# A Helical Minibinder on an EthD Domain

A lysine projects from one helix of an EthD domain-containing protein from Monosporascus, with a glutamate a turn away and alanines and prolines nearby. This surface is the target of a 70-residue minibinder. Nothing here was measured: structures and outcomes alike are computed predictions.

Target sequence: MPATLVLAYPRGSNLDLTYYIDKHLPIALPALTRAGLVSWRVSKAAPGRDGQPASHEVFVFFEFEGVEQIARIAAPENAKANKDASEDLPNYSRLPPISWVVEETASAKLWTDVADCPRTGKEGRGRG

Starting binder: SDDDDEEMDEFFERFMEIMPPMWEEVVGSNDKEAVIKFVQLYIIFQNIYHALVIRNKNEKKKKKSKEEAA

The binder's first helix meets the target from A71 to K83, while its second runs from V67 to the P90–P97 region. Each mutant is made from, and compared with, the working design, the best so far. Swaps are always in the binder, and residues numbered 67 or higher belong to the target.

## F12W and Y49F

With F12W and Y49F, the binder is predicted to hold the target more tightly. In the first helix, W12 lies against target N82 and K83, where phenylalanine met A79 and K83. In the second, F49 gives up tyrosine's hydrogen bond to E87, stays against S86 and E87, and adds K83. Aromatic faces may suit the lysine's hydrocarbon stem, though neither swap is tested alone. Both enter the working design.

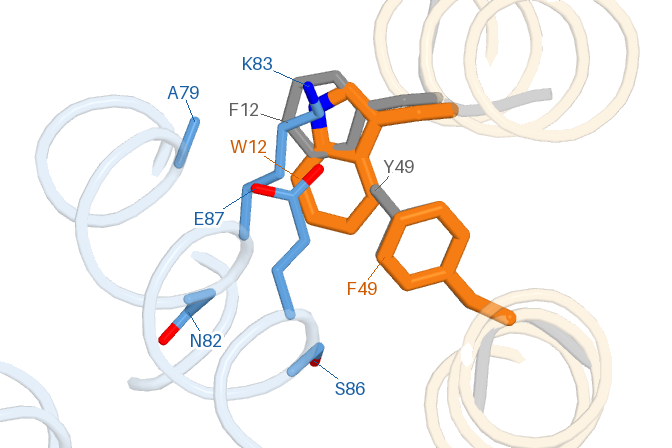
Y49F and F12W near target N82, K83, S86 and E87, with old side chains gray, new ones orange and target residues blue. Throughout, dashed lines are the polar contacts of just the one model drawn; a bond that most other predictions lack is treated as absent in the text.

## F38L and V53F

The computed effect of F38L and V53F on binding is a large reduction. In the second helix, F38 covers target A71 and A74, whereas leucine only grazes A71. Small alanines leave room for a broad ring, which leucine may fail to fill. F53 keeps valine's contacts with E87 and P90 and adds S86, but this does not rescue the pair.

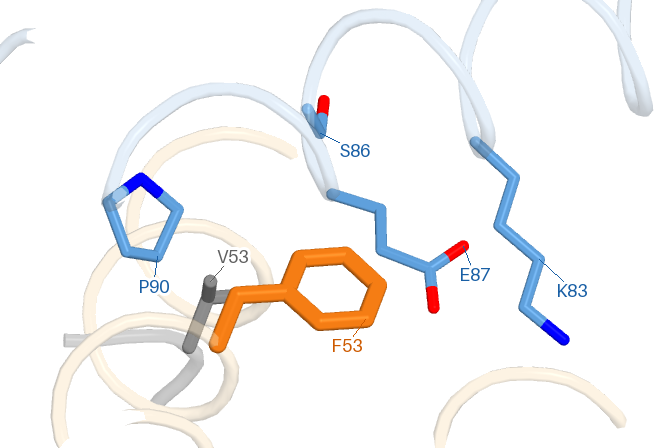
V53F beside target S86, E87 and P90.

## W12D, F49Q and I54W

After W12D, F49Q and I54W, the model shows a large loss in affinity. D12 forms a salt bridge with target K83 and Q49 hydrogen-bonds to S86, but both aromatic contacts with the lysine disappear. Late in the second helix, W54 gains S93 and loses L89. Exposed polar bonds compete with water and may repay little of the lost packing.

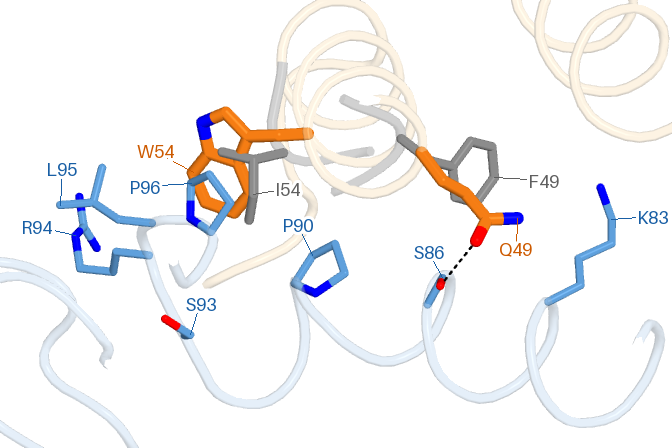
I54W and F49Q with target K83, S86, P90 and the S93–P96 loop.

## H50Q and K57H

The H50Q and K57H mutant is expected to bind more strongly than the working design. Histidine 50 hydrogen-bonded to target S86 and touched L89 and P97, whereas glutamine keeps only L89. H57 rests on P90, as lysine did. Nearby, binder N47 moves its hydrogen bond from S99 to the P97 backbone. That shift may help, but the contacts offer no clear explanation. Both swaps are carried forward.

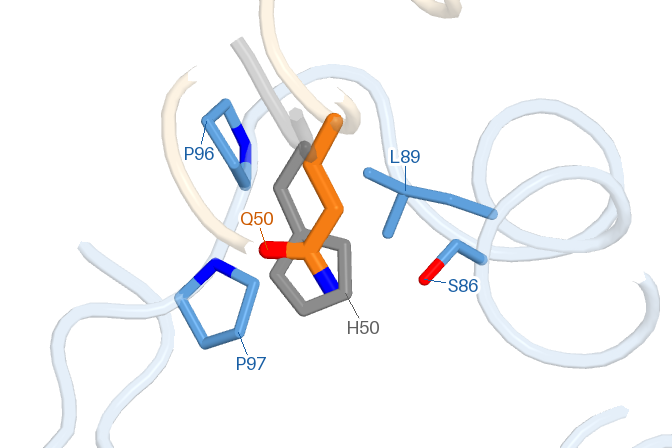
H50Q near target S86, L89 and P97.

## K32Y and F38N

The K32Y and F38N mutant may well bind less tightly, according to the model. At the start of the second helix, tyrosine keeps contact with target V67 but replaces the salt bridge to E103 with a hydrogen bond. Small, polar N38 scarcely reaches A71 and leaves A74. Either the lost charge pair or the lost ring could be responsible.

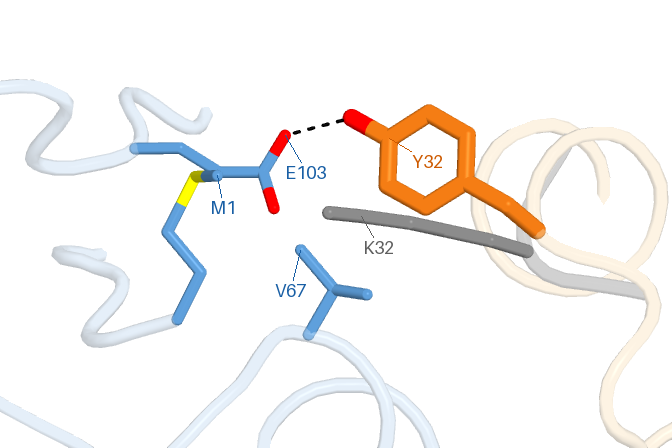
K32Y beside target V67 and E103.

## Q50N and V53Y

With Q50N and V53Y, predicted binding is looser. The shorter N50 keeps target L89 and hydrogen-bonds to S86, while Y53 meets the same E87 and P90 as valine. Binder N47 returns from the P97 backbone to S99, and F49 loses K83, so the cost may lie with these neighbors.

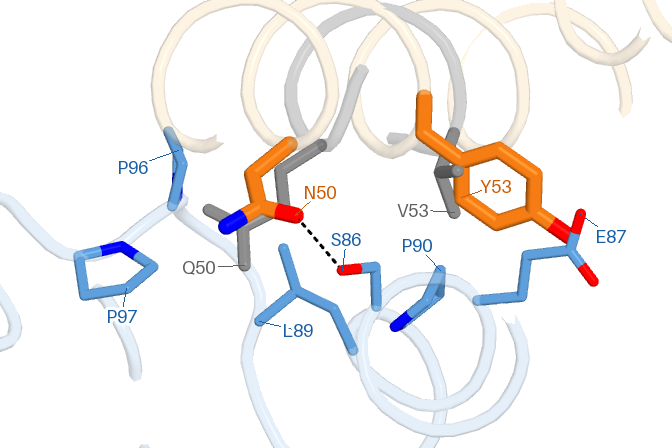
Q50N and V53Y near target S86, E87, L89 and P90.

## F38W and Q50E

The modelled effect of F38W and Q50E is a reduction in binding. W38 still covers target A71 and A74. E50 keeps L89 and hydrogen-bonds to S86, but brings negative charge to a helix already carrying E87, and binder N47 loses its bond to P97. Histidine, asparagine and glutamate at position 50 all bond to S86 in designs that trail the glutamine version, suggesting that this bond is worth little.

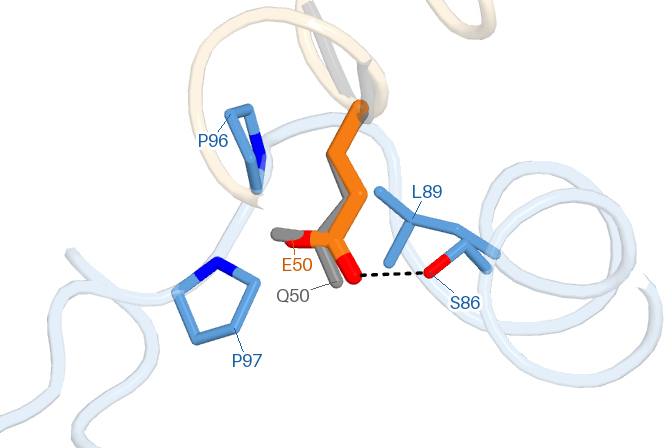
Q50E near target S86, L89 and P97.

## F38I, Y42S and F49W

After F38I, Y42S and F49W, computed affinity falls steeply. I38 makes no lasting contact with the target. A turn along, Y42 lay on A74 and hydrogen-bonded to N82, but serine loses the bond and only brushes the alanine. W49 retains K83 without S86 or E87. Removing adjacent rings probably leaves the alanine patch poorly covered.

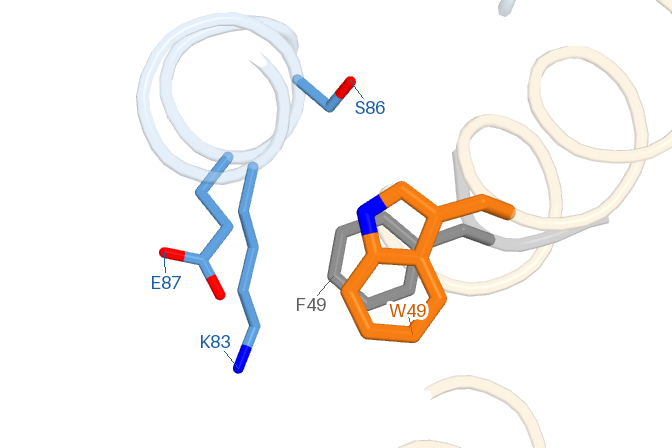
F49W beside target K83, S86 and E87.

## W12A and F38Y

The W12A and F38Y mutant is predicted to bind less strongly. Alanine is too short to replace tryptophan against target A79, N82 and K83, and binder D9 loses its salt bridge to that lysine. Y38 hydrogen-bonds to the A74 backbone but leaves A71, while binder W23 loses its bond to the A71 backbone. Both patches are disturbed, so the cost cannot be assigned to one swap.

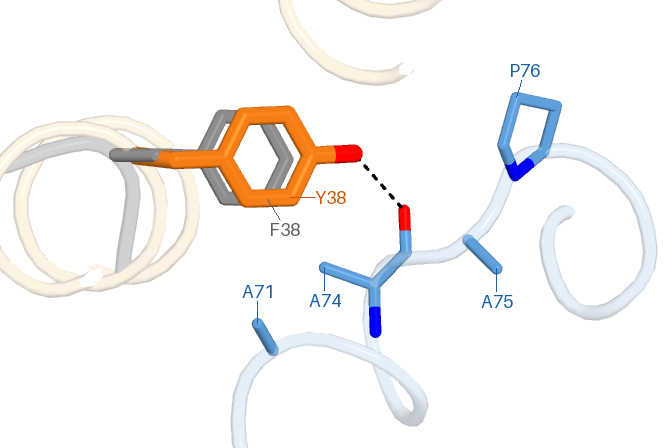
F38Y near target A71 and A74.

## F49M and H57N

In the model, F49M with H57N may well weaken the grip on the target. Methionine only skims K83, S86 and E87, where phenylalanine sat firmly, and N57 preserves the P90 contact. A flexible chain seems a poor substitute for the flat ring, although the bond from binder N47 to P97 also disappears.

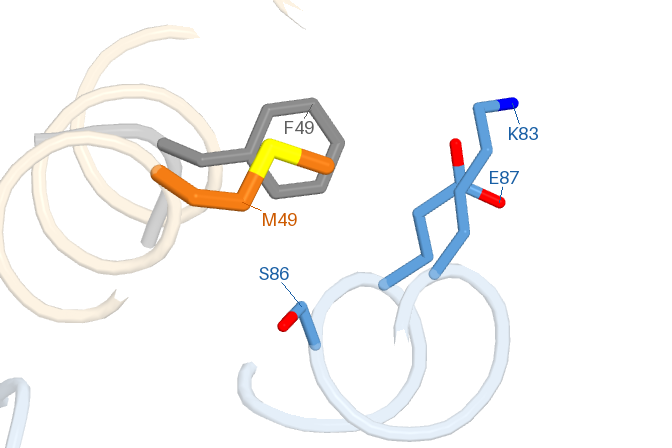
F49M beside target K83, S86 and E87.

## V39M and I54D

With V39M and I54D, the binder is expected to hold the target much more loosely. In the second helix, M39 meets target I70 and A71 just as valine did, though neighboring F38 loses A71. D54 abandons L89 and P90 and merely brushes R94. Putting a carboxylate in place of a hydrocarbon beside this nonpolar patch is a plausible cause.

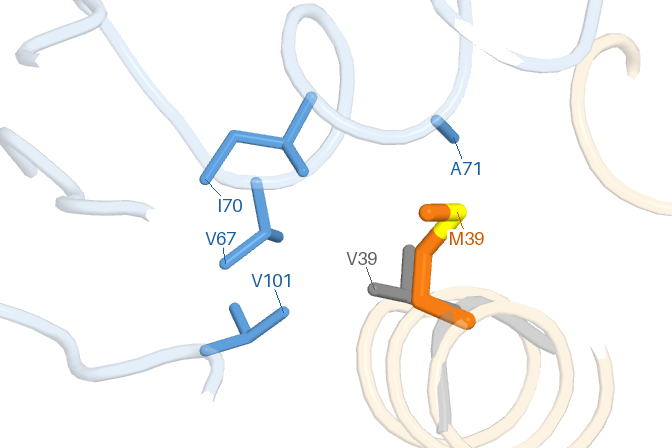
V39M near target V67, I70 and A71.

## F49M and V53I

The predicted effect of F49M and V53I is reduced binding. I53 retains target E87 and P90 and adds S86, but M49 makes only a glancing contact with S86. Methionine fits poorly alongside two different partner swaps, strengthening the case for phenylalanine. Again, however, binder N47 loses its bond to P97.

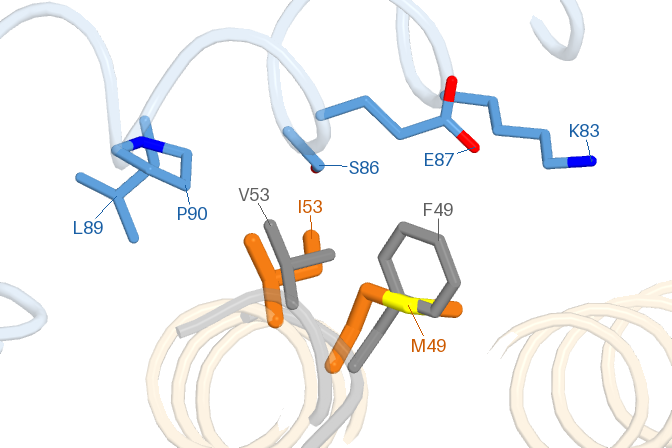
V53I and F49M near target K83, S86, E87 and P90.

## P20V, F49K and H57L

After P20V, F49K and H57L, the model shows a severe loss in affinity. It cannot place the binder reliably, so the new contacts are unknown. The original residues rested on target P76, the K83–E87 stretch and P90, respectively. Lysine at 49 might be repelled by K83, but that is conjecture.

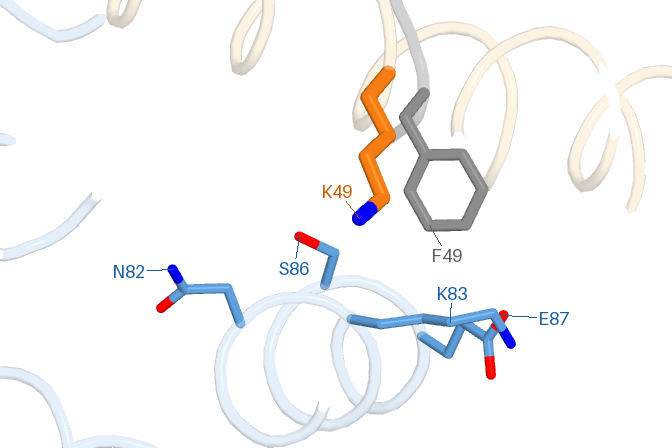
F49K with target K83, S86 and E87.

## I43M and N47I

The I43M and N47I mutant is predicted to bind about as strongly as the working design, which stays unchanged. Midway along the second helix, M43 shifts from target S99 to V101 on the same strand. I47 cannot hydrogen-bond to the P97 backbone and makes only light contact there. That bond therefore seems dispensable, unless methionine compensates.

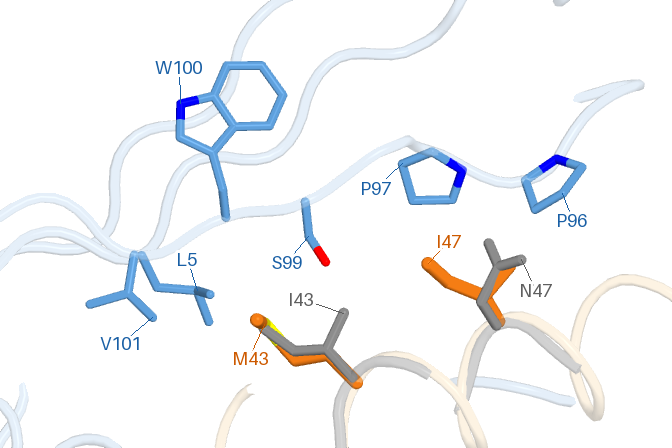
I43M and N47I near target P97, S99 and V101.

## P20A, N30G and N47H

Together, P20A, N30G and N47H may well tighten binding, as modelled. H47 preserves the hydrogen bond to the target's P97 backbone and adds packing on P96. In the first helix, A20 largely withdraws from P76, and loop position 30 has no persistent contact before or after. Yet binder W23 and V27 now meet R72, and the G28 backbone bonds to E68. A resettled loop and the histidine ring could each contribute. All three swaps are kept.

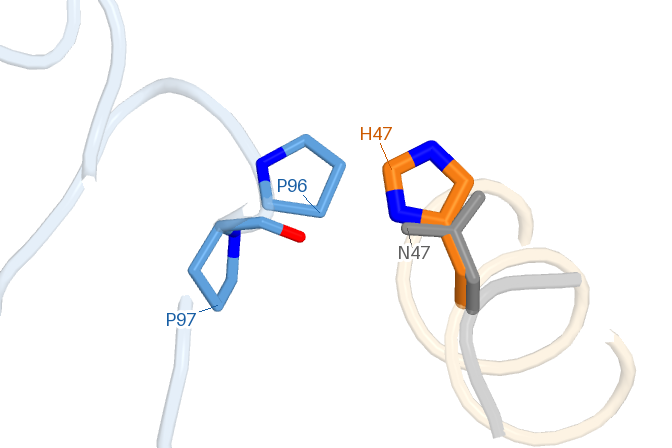
N47H beside target P96 and P97.

## E13D and G28K

With E13D and G28K, predicted binding is essentially unchanged. Position 13, in the first helix, stays clear of the target with either acid. K28 loses the backbone bond to E68, and binder V27 leaves R72, while V39 gains V101 and Q50 gains S86. These changes may offset one another, or the loop contacts may matter little. Neither swap is kept.

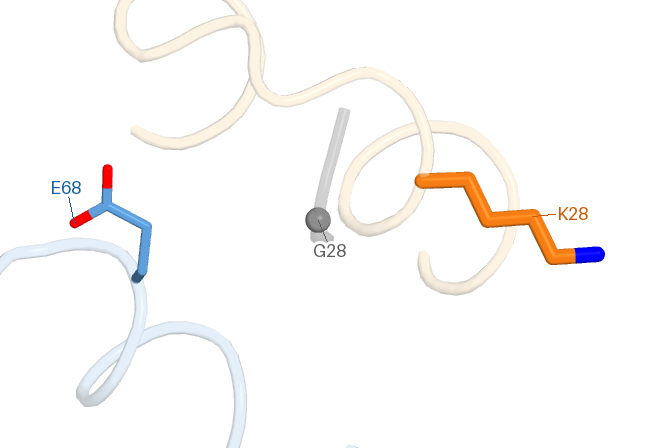
G28K near target E68.

## What the target asks of a binder

The best design carries F12W, P20A, N30G, N47H, Y49F, H50Q and K57H. It is predicted to bind far better than the starting design, with a confidently modelled interface.

Final binder: SDDDDEEMDEFWERFMEIMAPMWEEVVGSGDKEAVIKFVQLYIIFQHIFQALVIRNHNEKKKKKSKEEAA

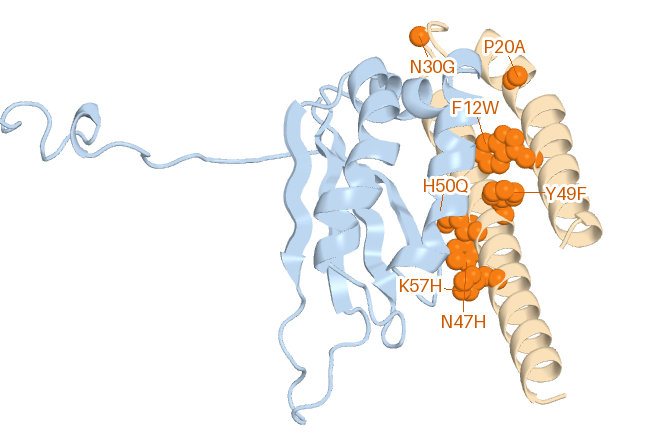
The final complex, with the target pale blue, the binder pale orange and side chains that differ from the start shown as orange spheres.

Because swaps come in groups, preferences at single positions are inferences. The predictions favor aromatic cover for the target's helices: binder W12 and F49 against K83, and F38 and Y42 over the A71–A74 patch, with Y42 also bonding to N82. W23, never varied, bonds to the A71 backbone and spans R72 to P76. Compact hydrocarbon side chains, V53 and I54, suit the region around P90.

Among polar residues, the predictions favor keeping K32 opposite target E103, neutral Q50 against L89, and histidines at 47 and 57 against prolines. Positions 13, 28 and 43 appear more tolerant.

They argue against replacing phenylalanine at 38 or 49, even with a larger ring, against shrinking 12 or 42, and against aromatic bulk at 53 or 54. Acids at 12, 50 or 54 also accompany weaker predicted binding. On this surface, a new hydrogen bond or salt bridge seldom appears to repay the loss of well-fitted packing.